Antibody variants against a bacterial thioesterase

The target, a bacterial thioesterase: MPRVFTQTFTVPPDAIDELRHVNNLKYLAWMQDVAIAHSTARGWPLERYLRSGAGFVVRSHAIEYRRPAFLGEEIALHTWVAGFGQRSSPRKYLFRRTRDNQILATAETGWVFVDFRSGQPRDIPDDLRAAFEVVPPEEEEALLAA

The starting antibody Fv: VH: QVQLQESGPGLVKPSETLSLTCTVSGFSLTKFDMHWVRQAPGKGLEWLGVIRYDGNTYYNTPFTSRLTISVDTSKNQFSLKLSSVTAADTAVYYCAREIFSDLDHWGQGTLVTVSS VL: EIVLTQSPDFQSVTPKEKVTITCRASQSISSKLHWYQQKPDQSPKLLIKHAEVLFSGIPSRFSGSGSGTDFTLTINSLEAEDAATYYCQQFSIDSFTFGQGTKLEIK

Structure prediction before any mutation:
Amino acid sequence: MPRVFTQTFTVPPDAIDELRHVNNLKYLAWMQDVAIAHSTARGWPLERYLRSGAGFVVRSHAIEYRRPAFLGEEIALHTWVAGFGQRSSPRKYLFRRTRDNQILATAETGWVFVDFRSGQPRDIPDDLRAAFEVVPPEEEEALLAA
Amino acid sequence: QVQLQESGPGLVKPSETLSLTCTVSGFSLTKFDMHWVRQAPGKGLEWLGVIRYDGNTYYNTPFTSRLTISVDTSKNQFSLKLSSVTAADTAVYYCAREIFSDLDHWGQGTLVTVSS
Amino acid sequence: EIVLTQSPDFQSVTPKEKVTITCRASQSISSKLHWYQQKPDQSPKLLIKHAEVLFSGIPSRFSGSGSGTDFTLTINSLEAEDAATYYCQQFSIDSFTFGQGTKLEIK
């Protein structure tokens, strides 16, 4: 399984705002979807988090919109785990238009692992940490250089 | 291997324009965002600004009226111009490369002294 | 504008000690904070990214913690080569702000 997880999709009509480019809020939805898909592919789907009584919640998002995206364009959305703290994990994202290989947006999410009953942060389990390979700087560099 | 090297005059007169160049190798400026950071003697690090791979620039607020960062991809160089300098602009100037918010490679720095 | 305030400005330290340096942000920056090490006459080097993640090749005696406004860099069992100035740095889409620095000197 590659350390960088990628989904490719075509910009649908419901993502377009009145200015005829992708609504900025739609990027957040795609980020959440790809993070769930990546976790599922690594053996941690939503139901596993629910059985364990704990899971990640968002503490922050940061998105940089570098170029607009338009209806019908194909996007490769790359995501990876950039590291693990004791109770937190940064996740990074790269939105790239496949036609011309241009970066459309870069983003990151600060995830905090919480107990669902108490809402309090708790330690990320070792088996969850082991399910994700942290991407080394060389692979991040290669992704940008592509 | 990634290398960054600052170059330019070591001495600049007050009221003139400070001009520096960072020459890069081991990567393409068309793919990476590049930063300038300075450090006055005995003082801390001060971020000046960034030029993104697409040519857009963002400057630290105190410098917005005096600072220009530009790139020449054909020479693998990016540049800093700081106008109307004073003694307060005496510093070691660093260029640095960004990888997803990380300033992972820095040049060795070059001292610029502003003196009459 | 985000201001980062480090404490202490200076600390004289003994090898093998546990050393703690703090950084406080004027407003919440979540975990968008890096730590850099700068040795005399050298350029800065990234130590810790995203408040808690050790950068590649950095010894495990370094660790970071915190989120929101209060952040800590810890050196567990100081080595002589750790005598340097340490900077916290916040990052955002269009701004990269450094703290004023904390200088560690060996006694």

The site spans strands carrying R59, E64, W80 and K92, a loop from A82 to R87, and a helical stretch where acidic E140 and E141 lie among nonpolar P137, L144 and A145. Antibody residues are marked HC (heavy chain) or LC (light chain) and numbered sequentially along each chain; unmarked residues belong to the target. All structures and binding effects here are computed, not measured. Each mutant is compared with its parent, the best design so far.

1. Would HC K31->L help or hurt the interaction with the target? Prediction: hurt, and badly. In CDR-H1, the lysine rests against A145 and hydrogen-bonds to the backbone of A146. Leucine is shorter and has no polar tip, which may matter here, but the mutant yields no reliable structure to check this against.

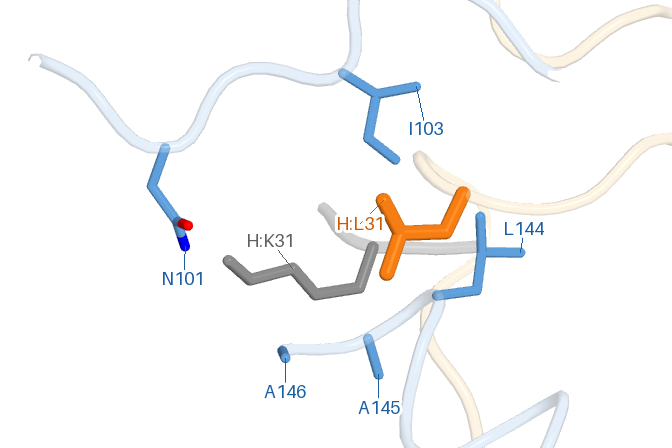
HC K31->L near L144, A145 and A146, with the old side chain gray, the new one orange and target residues blue. Throughout, dashed lines are the polar contacts of just the one model drawn; the description keeps to bonds found in a majority of the models.

2. Should LC F91->R be considered a downgrade from the parent? Prediction: yes, a steep one. This CDR-L3 phenylalanine only grazes E108. Arginine could in principle pair with that acid, yet the mutant cannot be placed with confidence. So slight an original contact does not explain the loss.

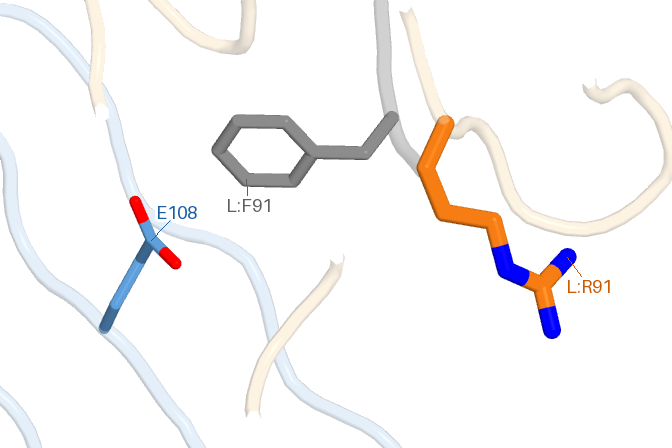
LC F91->R beside target E108.

3. Is LC K32->N + LC E52->D a better binder, a worse binder, or equivalent? Prediction: a much worse binder. LC K32, in CDR-L1, lies against A62, while LC E52, in CDR-L2, hydrogen-bonds to S88. Both replacements are shorter and might fall short of these partners. No dependable complex emerges, and neither change can be blamed alone.

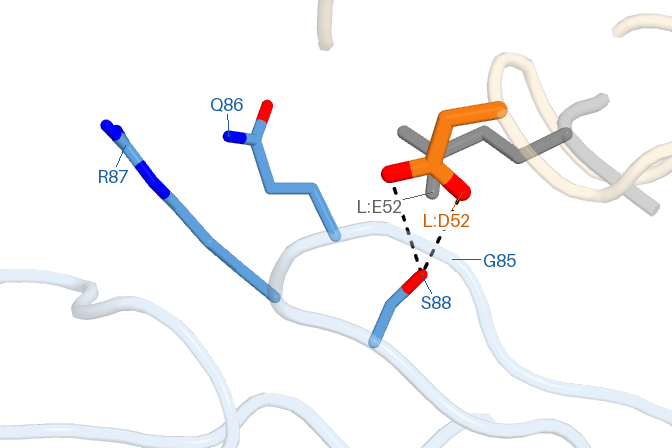
LC E52->D with target G85, Q86, R87 and S88.

4. Would HC F32->Y count as an affinity-maturing change? Prediction: no, it sharply erodes modelled affinity. The CDR-H1 ring sits against E141, L144 and A145. Tyrosine adds only a hydroxyl, so there may be no room or polar partner for it, though the mutant's placement is too uncertain to tell.

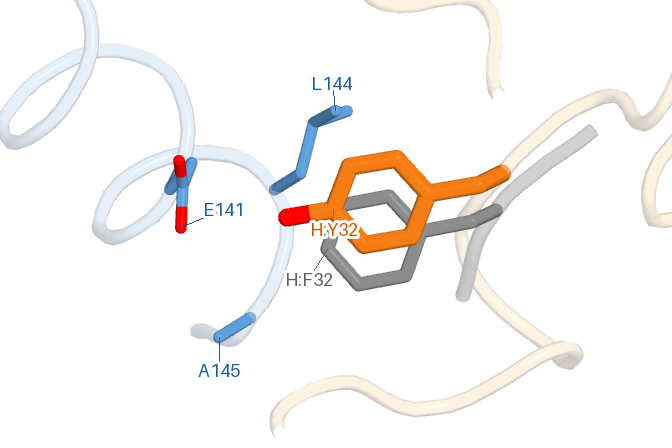
HC F32->Y with target E141, L144 and A145.

5. Is HC R97->P an improvement or a regression? Prediction: a large regression. At the base of CDR-H3, the arginine lies along E141 and forms a salt bridge with it. Proline removes the charge and constrains the backbone. Either could explain why no convincing bound arrangement is found.

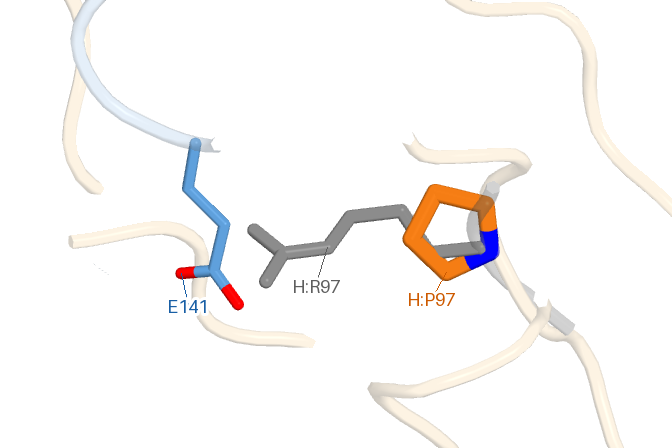
HC R97->P beside target E141.

6. Would HC I99->V + HC F100->Y help or hurt? Prediction: hurt, by a wide margin. Within CDR-H3, HC I99 touches E140, E141 and L144. HC F100 nestles against W80, K92, E140 and L144, and its backbone hydrogen-bonds to K92. Trimming one side chain and adding a hydroxyl to the other may spoil this fit, but the mutant has no trustworthy structure and the effects cannot be separated.

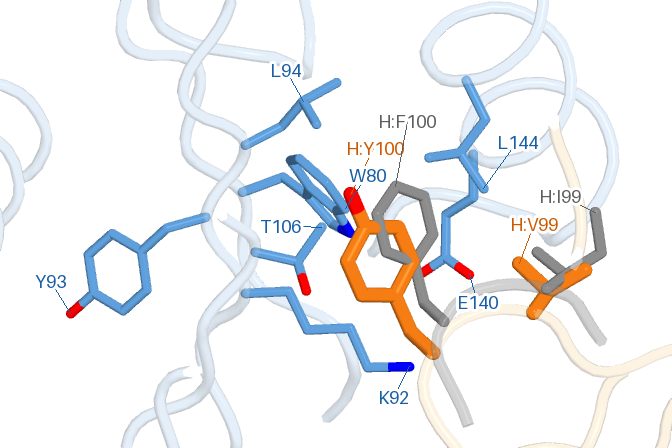
HC I99->V + HC F100->Y among target W80, K92, E140 and L144.

7. Is HC D33->N a downgrade from the parent? Prediction: yes, a downgrade. This CDR-H1 aspartate makes a salt bridge with R66. Asparagine has nearly the same shape without the charge, which suggests that the pairing matters in this parent. The mutant's own contacts remain unresolved.

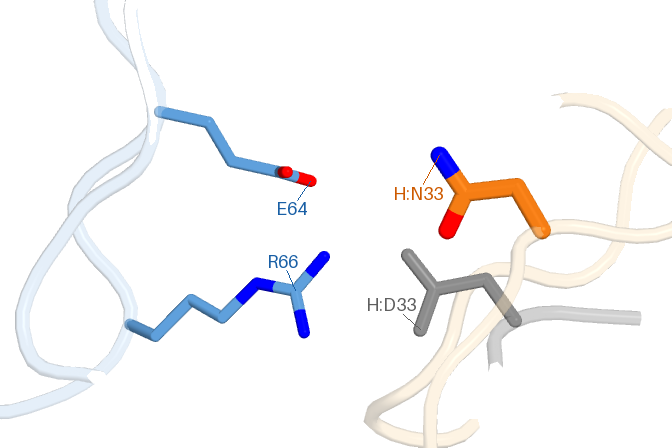
HC D33->N with target E64 and R66.

8. How does HC F100->L rate: better, worse, or equivalent? Prediction: far worse. Leucine is still hydrophobic, but lacks the broad ring that meets W80 and K92, and the mutant finds no reliable placement. The likely lesson is that this spot needs shape as well as nonpolar character.

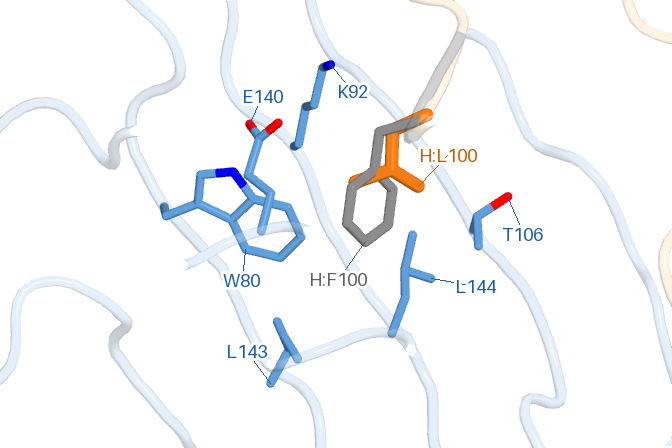
HC F100->L among target W80, K92, T106 and L144.

9. Would LC S31->Q mature affinity? Prediction: yes, computed affinity improves. The CDR-L1 serine has no steady partner, whereas glutamine hydrogen-bonds to R59 and S88, presumably thanks to its longer reach. Elsewhere, LC V53 gains contact with F84 and LC K49 loses its salt bridge to E140. This mutant becomes the parent.

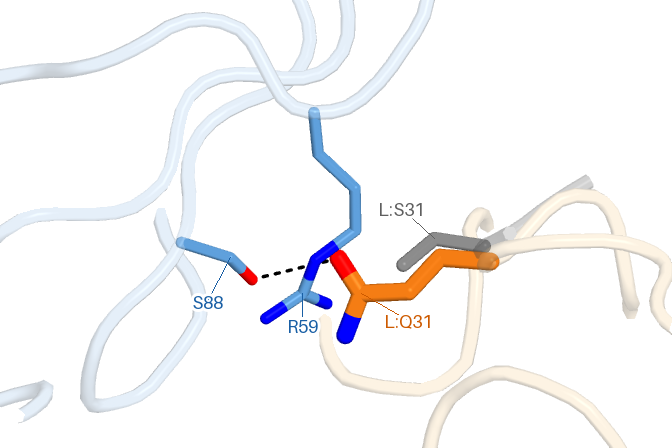
LC S31->Q with target R59 and S88.

10. Is HC I99->F an improvement or a regression over this parent? Prediction: a severe regression. Isoleucine fits against E140, E141 and L144, while phenylalanine gives no credible complex. The larger ring may be hard to accommodate in this parent, although the contacts do not show why.

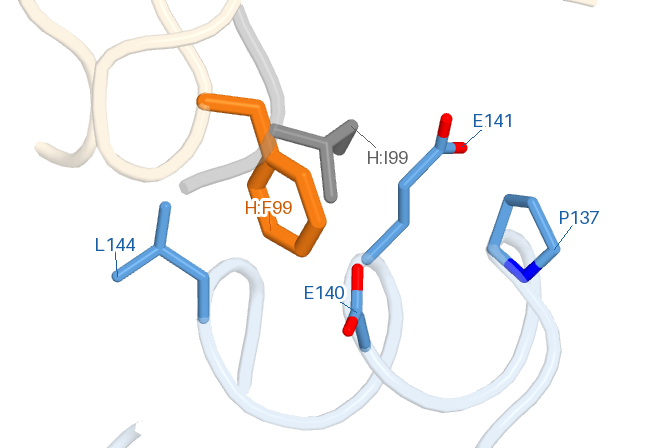
HC I99->F near target P137, E140, E141 and L144.

11. Would HC D104->R + LC I93->S help or hurt the interaction? Prediction: help, greatly. The CDR-H3 aspartate has no lasting contact, but arginine forms salt bridges with E140 and E141. In CDR-L3, serine gives up the isoleucine's contact with E64. Also lost are the HC D33 bridge to R66 and the contacts of HC F32 with E141 and HC Y53 with I103. Reversing a charge beside an acidic helix plausibly outweighs all this, though the result belongs to the pair. Both changes are carried forward.

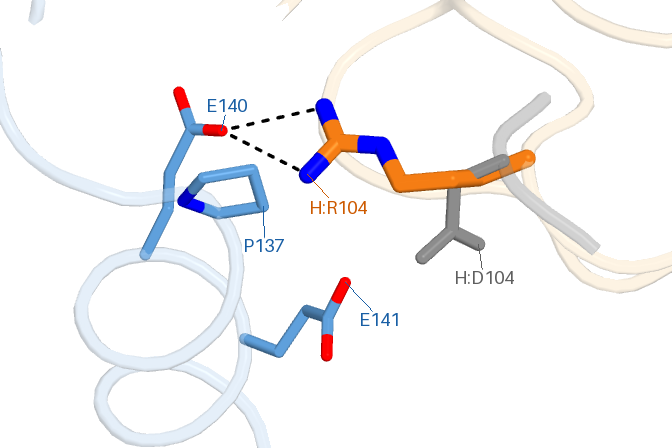
HC D104->R with target P137, E140 and E141.

12. Should we consider HC I99->H a downgrade? Prediction: yes. Isoleucine now touches E141 and L144. Histidine keeps E141 and hydrogen-bonds to E140, but lets go of L144. HC H105 and LC E52 gain hydrogen bonds, while LC H50 loses its bond to E108 and HC F100 parts from E140. The new polar contacts may not repay the lost nonpolar one, though much shifts at once.

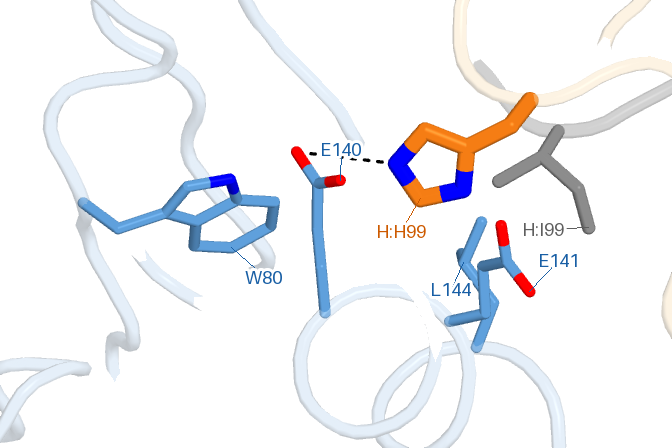
HC I99->H among target W80, E140, E141 and L144.

13. Is LC K49->V a better binder, a worse binder, or equivalent? Prediction: about equivalent. This framework lysine sits near the like charge of K92. Valine removes that repulsion and makes no steady contact. LC E52 gains a hydrogen bond to the Q86 backbone, while the HC F100 backbone loses its bond to K92. These effects perhaps cancel, and the parent stays.

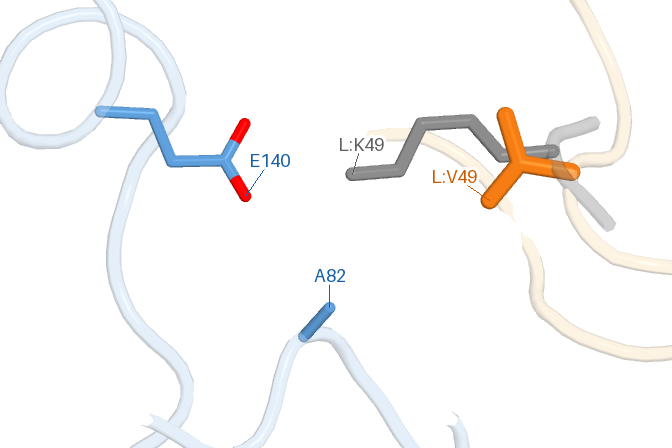
LC K49->V near target A82 and E140.

14. Would HC I99->F be affinity-maturing in the present parent? Prediction: yes, expected affinity rises. The ring keeps E141 and L144 and extends to W80 and E140. HC H105 gains a hydrogen bond to E141, as does LC E52 to the Q86 backbone, although HC F100 loses its E140 contact and its backbone bond to K92. The same change fares badly in mutant 10, whose parent lacks only HC D104->R + LC I93->S. Perhaps the added salt bridges seat the loop so that the ring fits. This mutant becomes the parent.

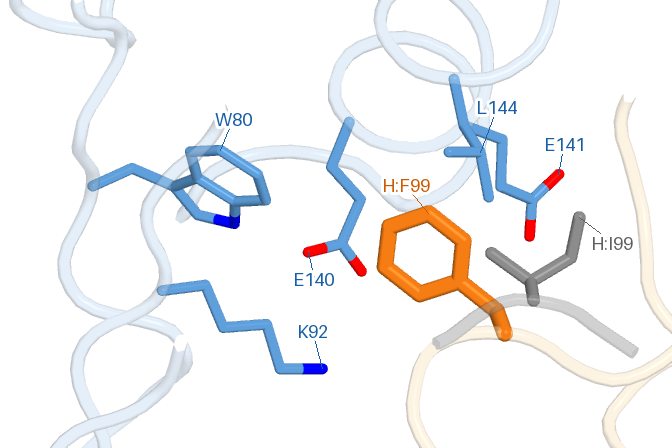
HC I99->F among target W80, K92, E140, E141 and L144.

15. Is HC R104->W an improvement or a regression? Prediction: a major regression. Tryptophan leans on P137 but forfeits the salt bridges to E140 and E141. Despite new contacts elsewhere, HC K31 and HC F32 leave A145, and HC F99 leaves E141. Positive charge here appears to anchor the heavy chain on the helix, even with K92 nearby.

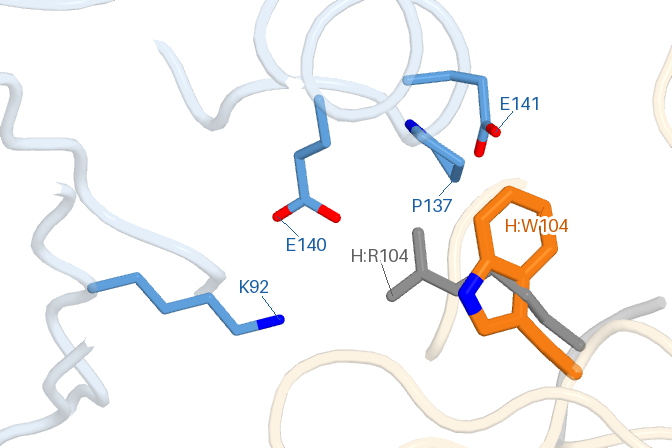
HC R104->W with target K92, P137, E140 and E141.

16. Would HC K31->N + LC Q31->S help or hurt? Prediction: hurt. The asparagine trades A145 and A146 for I103, L144 and R66. The serine keeps a hydrogen bond to R59, but no longer lies against it or reaches S88. LC S67 also loses its bond to R59, and HC D33 approaches the like charge of E64. Mutant 9 suggests that losing the glutamine contributes, while the asparagine's share is unclear.

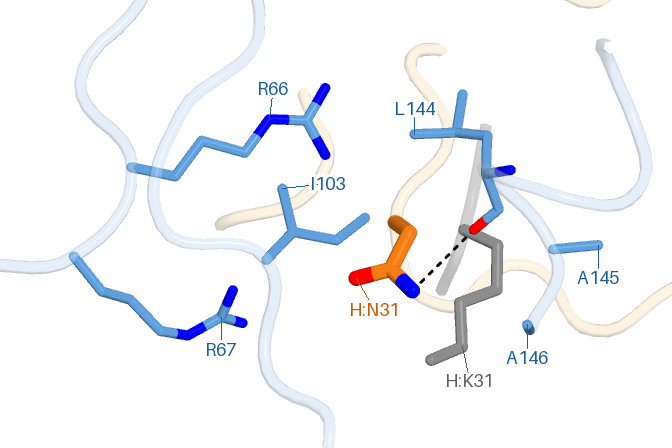
HC K31->N near target R66, I103, L144, A145 and A146.

The best design overall is mutant 14, which carries HC I99->F + HC D104->R + LC S31->Q + LC I93->S. It is predicted to bind far better than the start, with a confidently modelled interface.

Its sequence: VH: QVQLQESGPGLVKPSETLSLTCTVSGFSLTKFDMHWVRQAPGKGLEWLGVIRYDGNTYYNTPFTSRLTISVDTSKNQFSLKLSSVTAADTAVYYCAREFFSDLRHWGQGTLVTVSS VL: EIVLTQSPDFQSVTPKEKVTITCRASQSISQKLHWYQQKPDQSPKLLIKHAEVLFSGIPSRFSGSGSGTDFTLTINSLEAEDAATYYCQQFSSDSFTFGQGTKLEIK

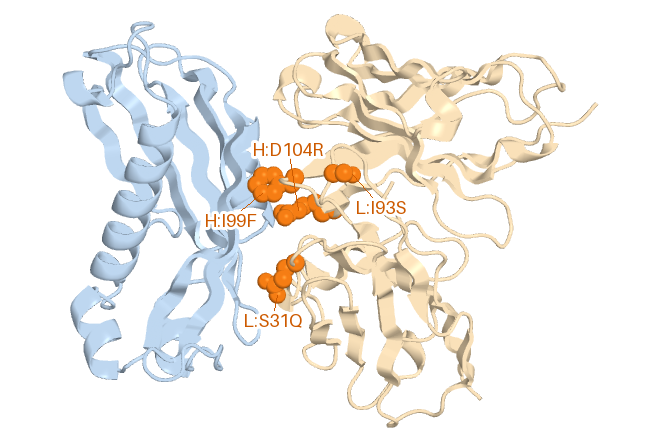
The final complex, with the target pale blue, the binder pale orange and side chains that differ from the start as orange spheres.

What, then, does this target want? The predictions favor arginines at HC 97 and HC 104, facing E140 and E141. They favor phenylalanine at HC 32 against L144 and A145, and at HC 100 against W80 and K92. Phenylalanine also suits HC 99, but only in the background containing HC R104 and LC S93. Around this core they favor long polar side chains: lysine at HC 31 for the A146 backbone, glutamine at LC 31 for R59 and S88, and possibly glutamate at LC 52.

They argue against removing the positive charges that face the helix, adding a hydroxyl at HC 32, replacing the HC 100 ring with leucine, or placing histidine at HC 99 or arginine at LC 91. A change disfavored in one parent can still deserve another look once other positions have changed.